# Substitutions in a minibinder against a TIGR02757 family protein

The target was a TIGR02757 family protein from Bacteroidota.

Target sequence: MTNTDLKELLDALHDKYNSPDFIADDPISVPHRYTDRADREIAGFFSATIAWGNRKAIVRSGHRMMHFMDDAPADFVRNASQRELALLSSYVHRTFNGGDLRDFVLALRRMEERHGGIGNFFETRYEAAQSMPAVLADFRREFFAGEHAPRCEKHVSSVERGAACKRLCMYLRWMVRRDDRGVDFGLWRRIPMSALYLPLDVHVGETARALGLLGRRQNDWRAVEELTDALRAFDAEDPARYDFSLFGAGMDGYLRE

Starting binder sequence: MTVEEIRREARRLYRKYLRKALRRYAAARARGSERLKRHAVNDFKIEFIFAVLRLAQREGRLDLFGAELRKGRKKFRKRLRRVRAQD

Predicted complex (target, then binder):
Amino acid sequence: MTNTDLKELLDALHDKYNSPDFIADDPISVPHRYTDRADREIAGFFSATIAWGNRKAIVRSGHRMMHFMDDAPADFVRNASQRELALLSSYVHRTFNGGDLRDFVLALRRMEERHGGIGNFFETRYEAAQSMPAVLADFRREFFAGEHAPRCEKHVSSVERGAACKRLCMYLRWMVRRDDRGVDFGLWRRIPMSALYLPLDVHVGETARALGLLGRRQNDWRAVEELTDALRAFDAEDPARYDFSLFGAGMDGYLRE
Amino acid sequence: MTVEEIRREARRLYRKYLRKALRRYAAARARGSERLKRHAVNDFKIEFIFAVLRLAQREGRLDLFGAELRKGRKKFRKRLRRVRAQD
Repeated sequence: MTNTDLKELLDALHDKYNSPDFIADDPISVPHRYTDRADREIAGFFSATIAWGNRKAIVRSGHRMMHFMDDAPADFVRNASQRELALLSSYVHRTFNGGDLRDFVLALRRMEERHGGIGNFFETRYEAAQSMPAVLADFRREFFAGEHAPRCEKHVSSVERGAACKRLCMYLRWMVRRDDRGVDFGLWRRIPMSALYLPLDVHVGETARALGLLGRRQNDWRAVEELTDALRAFDAEDPARYDFSLFGAGMDGYLRE
Repeated sequence: MTVEEIRREARRLYRKYLRKALRRYAAARARGSERLKRHAVNDFKIEFIFAVLRLAQREGRLDLFGAELRKGRKKFRKRLRRVRAQD
């Protein structure tokens, strides 16, 4: 397949799957319920954090988590009392439990107090470092800088340990990417879309390899770099738009027909 | 399959997905939907490319994939211009 042929395919897939028609069944539906920037940032972070397993269950669990925070996640993060935090104890989604939820709320509160919120943290640290891997590493260190149960660390992947960081890359796509399609939010304007890395999981990886975009067999950070560099050849300003292409093709099973 | 059999199958796949795309396009025209017209065109591009890729992979003839794809896409571009001229 020539690069011209592959670009035409990737663009057609992007046009098909970058559509509001797919929001309801996607974890992005959780932050889409809110209009306030801080609510979208916080709802998006939690939805991305739990986005593994069955998609219907992820969406249901994400909306349920927002109900635990009174459908006002930003206000809850900032202002929940100790009694209100204790009410989180019955939340469960797979291995993410109420104790993890409480620790995450408090970590986001510390991010608010120290950095003006998660969005301001990412934007200012990106402006200084000009390196998204460096910012991801800084985020993980700062997020877990205060008191927390060690178990909750597994829910935020480590780029320094070579993880693909799929859920963090997906969250960054939601917060940074902007277009006229009504899917991604484009809230973090101080980060260019060219800085984004592809969210890489098993399904995206299988599709990318079948199309010749990825040679590495492990789905680790080096594979994320390889895939993102390959897609920059097709759109250097917005390589992450091809997440819609690869995820969508995998979802509809075009390679398995 | 021989090379000629693979080429014949690629032409059959082209005709199959062209017919599907033209039906979708006609329905989109009837509804006055430029969005659905675009979907019909994109569906052809996606479906035909993957169909030819699977054929080439199954037959161990990935060397033929590019040529058969280009033939079908060239024909589709010509047909699409005629279809759009009726809008």

All structures and outcomes below reflect computational predictions, and none was measured in the laboratory.

## 1. D43H

The first substitution replaced D43, on helix 2 of the binder, which formed a salt bridge with target K16. The prediction for D43H was worse binding than the starting design, which remained the current lead.

H43 rested against K16 without the salt bridge, and binder I46 lost its contact with target L9. Histidine is mostly uncharged at neutral pH, so it was probably a poor replacement for a carboxylate opposite lysine.

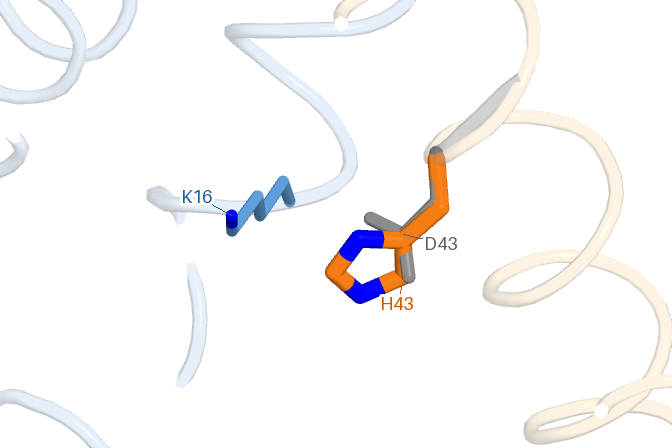
Binder substitution D43H beside target K16, with the old side chain in gray, the new one in orange and the target in blue. Throughout, dashed lines are the polar contacts of just the one model drawn; the text goes by what most predictions agree on, which may be fewer bonds.

## 2. R73L

R73, on binder helix 3, lay against target D5 and E8 and formed salt bridges with both. When the R73L variant was evaluated, the computed verdict was beneficial, and it became the current lead.

L73 kept a packing contact with D5 but gave up E8 and the salt bridges. The contacts did not explain the gain. One possibility is that these ion pairs contributed little, and that leucine, which favors helices and is less flexible, was easier to hold in place.

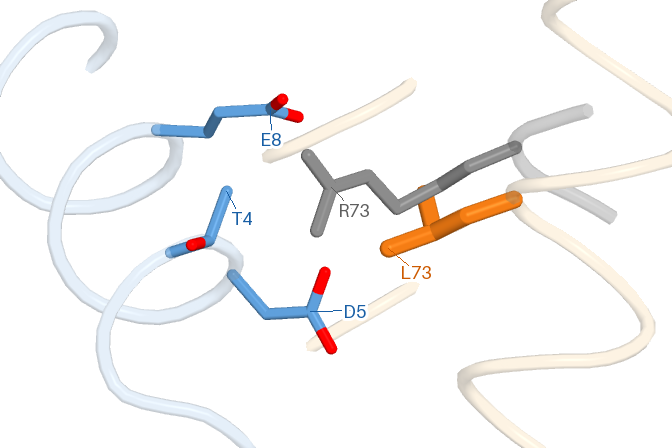
Binder substitution R73L with target T4, D5 and E8.

## 3. L53Y

L53, on binder helix 2, only grazed target A210, L211 and L255. Introduced into the current lead, L53Y was a setback for predicted binding and was not kept.

Y53 made fuller contact with A210 and L255, but binder F50 lost its contact with target L211. The larger ring may have gained its own packing at the expense of a more valuable neighbor.

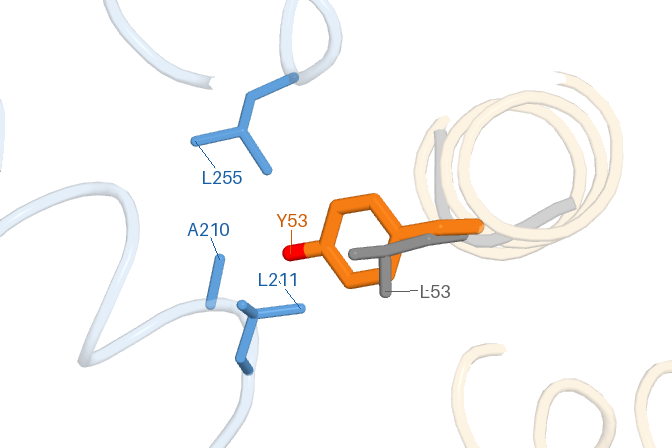
Binder substitution L53Y with target A210, L211 and L255.

## 4. N42H

Binder N42, on helix 2, sat against target A12 and hydrogen-bonded to target D15. When N42H was tried, modelled binding dropped sharply, and the current lead was unchanged.

H42 touched both A12 and D15, but the hydrogen bond was gone, as was the salt bridge from binder R38 to D15. The bulkier imidazole apparently disrupted the polar network around this aspartate, so the cost extended beyond the substituted position.

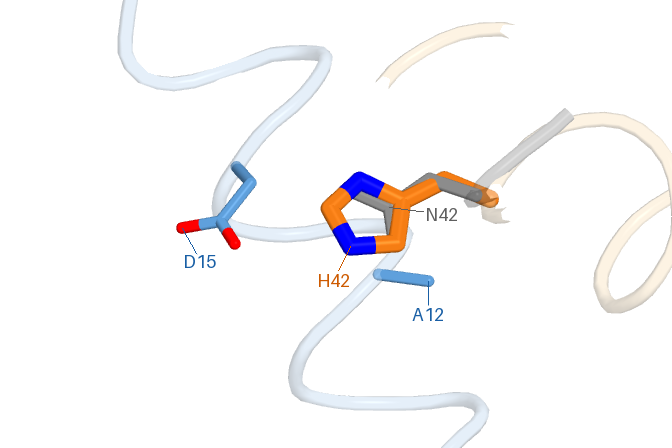
Binder substitution N42H with target A12 and D15.

## 5. F65Y

F65, on binder helix 3, contacted M1 in the loop at the start of the target chain. The F65Y variant was expected to bind about as well as the current lead and was not carried forward.

Y65 preserved the contact with M1. The aromatic ring common to both residues probably supplied the packing, while the added hydroxyl found no evident partner on the target.

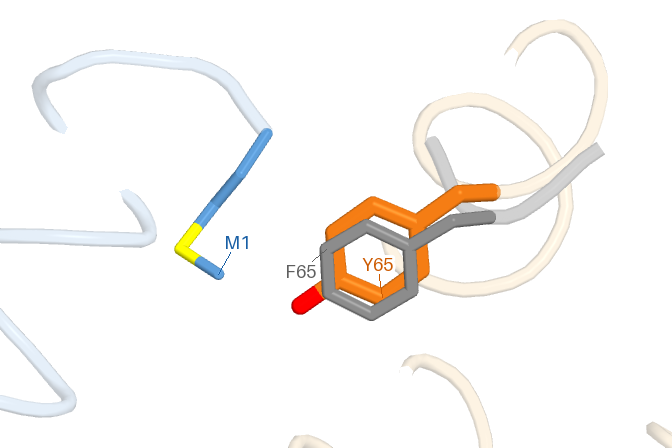
Binder substitution F65Y with target M1.

## 6. L69V

In the current lead, L69 on helix 3 packed against target M1 and D5. Between that design and the L69V variant, the better predicted binder was the variant. It became the current lead, carrying R73L and L69V.

V69 still touched M1 but no longer reached D5. A shorter side chain may have relieved crowding, or left the aspartate freer to interact with water, while preserving the nonpolar contact with methionine.

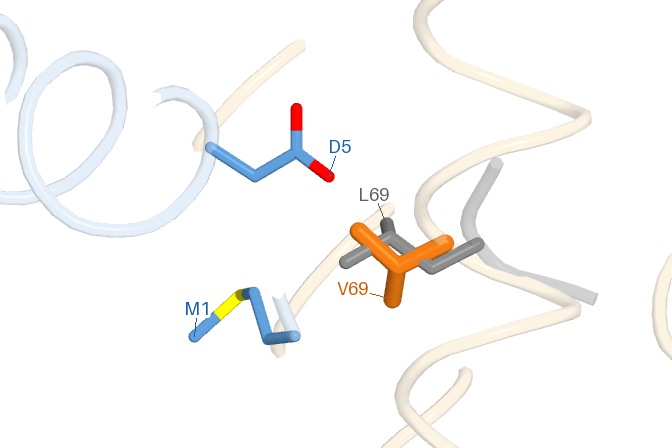
Binder substitution L69V with target M1 and D5.

## 7. F50E

F50, on binder helix 2, nestled among target L9, L211, A249, Y254 and L255. For F50E, the computed call was far worse, and phenylalanine was retained.

The variant could not be placed on the target with confidence, so no new contacts could be assigned. The site occupied by F50 was largely hydrophobic. Glutamate would probably have paid heavily to shed its water there, with no opposite charge among those residues to compensate and no ring to fill the space.

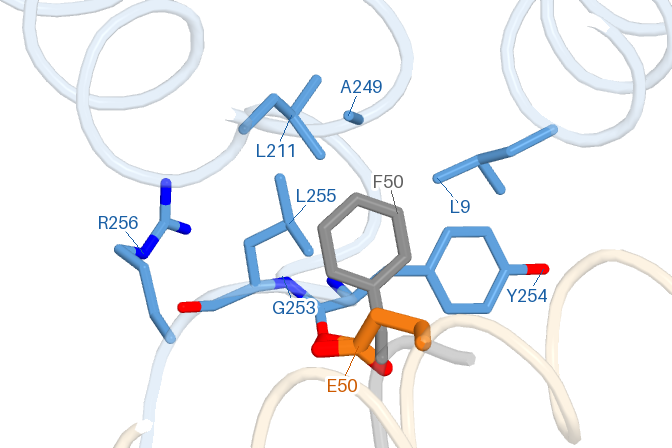
Binder substitution F50E with target L9, L211, A249, Y254, L255 and neighboring residues.

## 8. R70S

Binder R70, on helix 3, made only glancing contact with target T2 and D5. Evaluation of R70S returned a favorable prediction, and the substitution joined R73L and L69V in the current lead.

S70 formed a hydrogen bond with D5. A short hydroxyl-bearing side chain can make such a bond with little loss of mobility, which may explain the gain. Arginine had offered a complementary charge but had formed no salt bridge from this position.

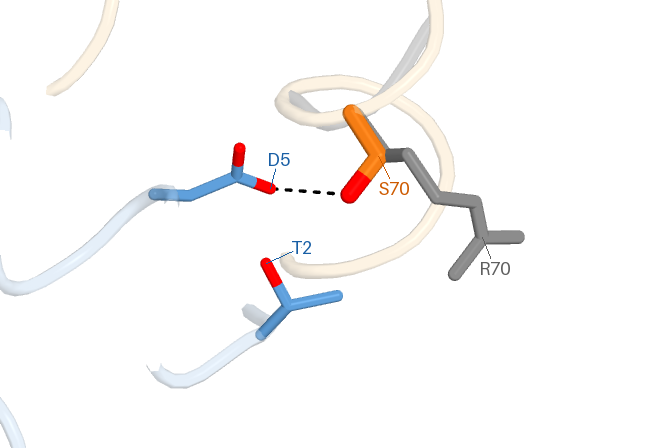
Binder substitution R70S with target T2 and D5.

## 9. F50I

This variant placed isoleucine at binder position 50, where phenylalanine contacted target L9, L211, A249, Y254 and L255. In the current lead, F50I was a major setback for predicted binding and was discarded.

I50 reached L9, Y254 and L255 but not L211 or A249. On helix 3, binder V69 lost target M1, and binder S70 and L73 lost target D5. Elsewhere, binder R35 gained a salt bridge with target D21, and binder R38 and N42 packed against target D15. These scattered changes suggested that the binder had shifted on the target. Hydrophobicity alone seemed insufficient at position 50 without the reach and flat shape of the ring.

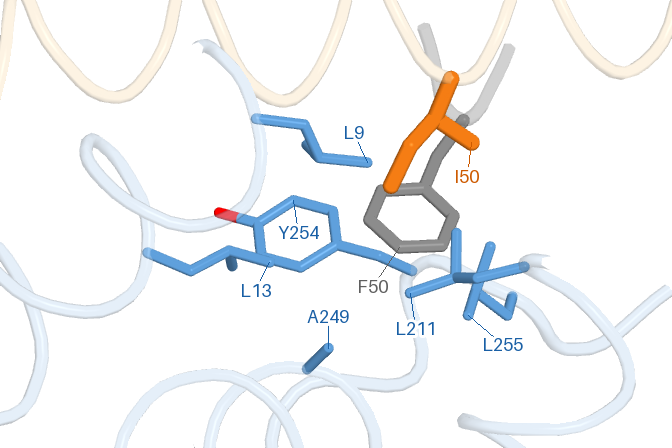
Binder substitution F50I with target L9, L13, L211, A249, Y254 and L255.

## 10. I49F

I49, on binder helix 2, leaned against target L9. With I49F in place, modelled binding held steady, and the current lead kept isoleucine.

F49 retained L9 and also reached target M1 and L211, while binder G66 gained a backbone-to-backbone hydrogen bond with M1. However, binder K45 lost its salt bridge with target E8. The gains and the loss may have cancelled, or each may have mattered little.

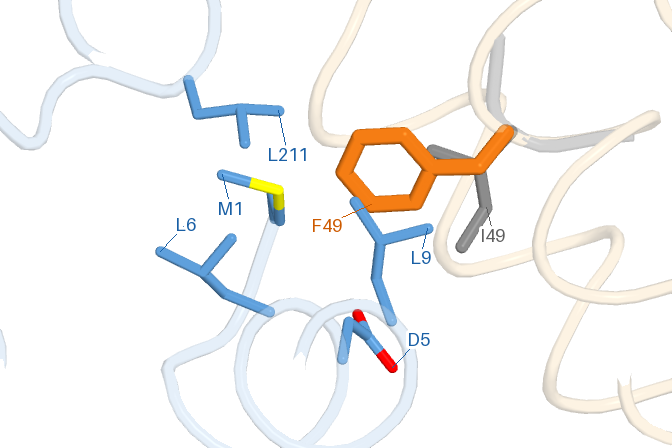
Binder substitution I49F with target M1, D5, L6, L9 and L211.

## 11. V69W

Binder V69, which touched target M1 from helix 3, was replaced with tryptophan. The V69W variant was expected to bind far more weakly than the current lead, so valine stayed.

W69 contacted both M1 and target D5, as leucine had, and binder F50 lost its contact with target L9. The large indole may have wedged the surfaces apart. The predicted order at this position, valine ahead of both leucine and tryptophan, was consistent with limited room beside D5.

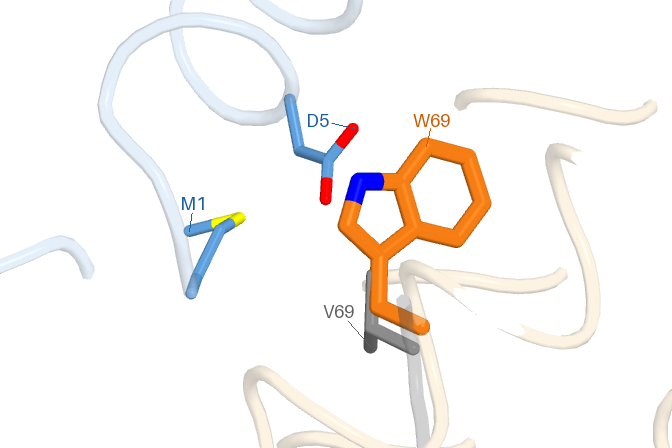
Binder substitution V69W with target M1 and D5.

## 12. R38K

R38, on binder helix 2, formed a salt bridge with target D15. Of the current lead and the R38K variant, neither was clearly the better predicted binder, and arginine was kept.

K38 made the same salt bridge. A positive charge within reach of D15 appeared to matter more than whether it came from a guanidinium or an amino group.

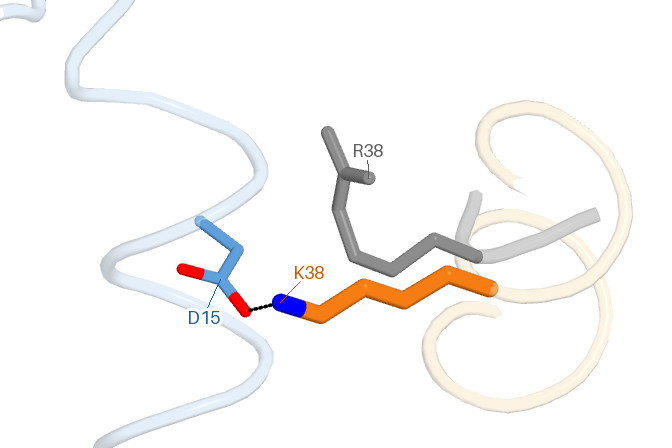
Binder substitution R38K with target D15.

## 13. N42M

Methionine replaced binder N42, the helix 2 residue that touched target A12 and hydrogen-bonded to target D15. The computed call on N42M was worse, leaving the current lead in place.

M42 lay against A12 and D15 without a hydrogen bond, and the salt bridge between binder R38 and D15 again disappeared. Binder L53 gained packing with target A210, which evidently did not compensate. Because histidine and methionine caused the same losses, the compact amide of asparagine probably served both to bond with D15 and to leave room for R38.

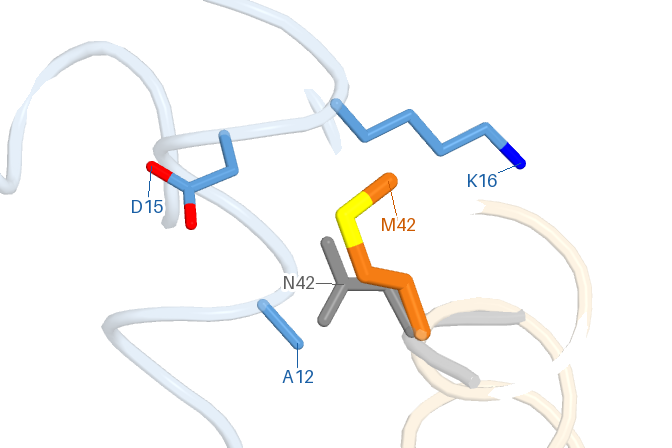
Binder substitution N42M with target A12, D15 and K16.

## 14. K45H

Binder K45, on helix 2, packed against target E8 and A12 and formed a salt bridge with E8. The K45H variant was assessed as inconsequential for predicted binding and was not adopted.

H45 stayed against E8 and hydrogen-bonded to it, but lost the salt bridge and the A12 contact. The hydrogen bond may have been an adequate substitute for the ion pair.

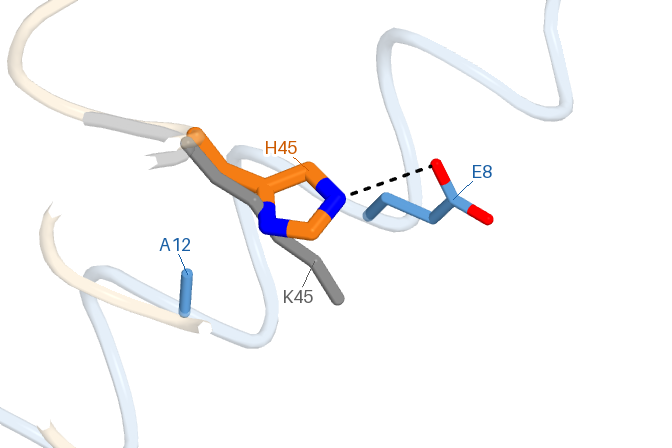
Binder substitution K45H with target E8 and A12.

## Final design and target preferences

The best design overall was variant 8, which combined L69V, R70S and R73L, all on helix 3. It was predicted to bind far better than the starting design, and its interface was modelled with confidence. In that model, binder R77 formed salt bridges with target D5 and E8, the original partners of R73.

Final binder sequence: MTVEEIRREARRLYRKYLRKALRRYAAARARGSERLKRHAVNDFKIEFIFAVLRLAQREGRLDLFGAEVSKGLKKFRKRLRRVRAQD

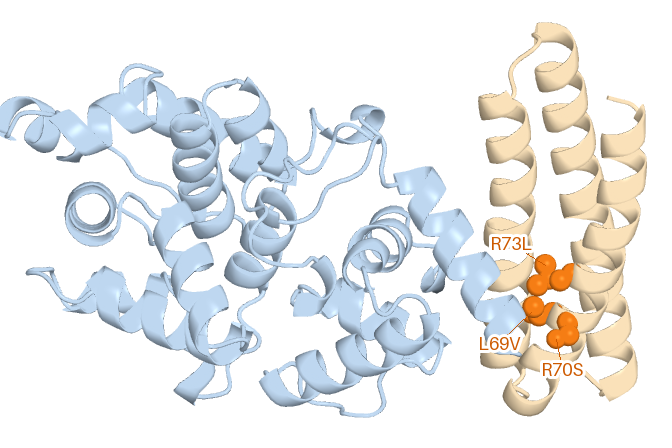
The whole final complex, with the target in pale blue, the binder in pale orange and the substituted side chains V69, S70 and L73 as orange spheres.

The predictions favored a hydrophobic anchor on binder helix 2, with F50 set among target L9, L211, A249, Y254 and L255 and flanked by binder I46 and I49. They also favored matched polar partners on that helix: asparagine at 42 and either arginine or lysine at 38 for target D15, and aspartate at 43 for target K16. Binder positions 45, 49 and 65 were more permissive, accepting histidine, phenylalanine and tyrosine, respectively.

On helix 3, the predictions preferred shorter side chains facing target M1 and D5: valine at 69, a hydrogen-bonding serine at 70 and leucine in place of arginine at 73. They disfavored a charged or smaller branched residue at 50, large aromatic rings at 53 and 69, and replacements at 42 or 43 that traded a polar interaction for packing alone.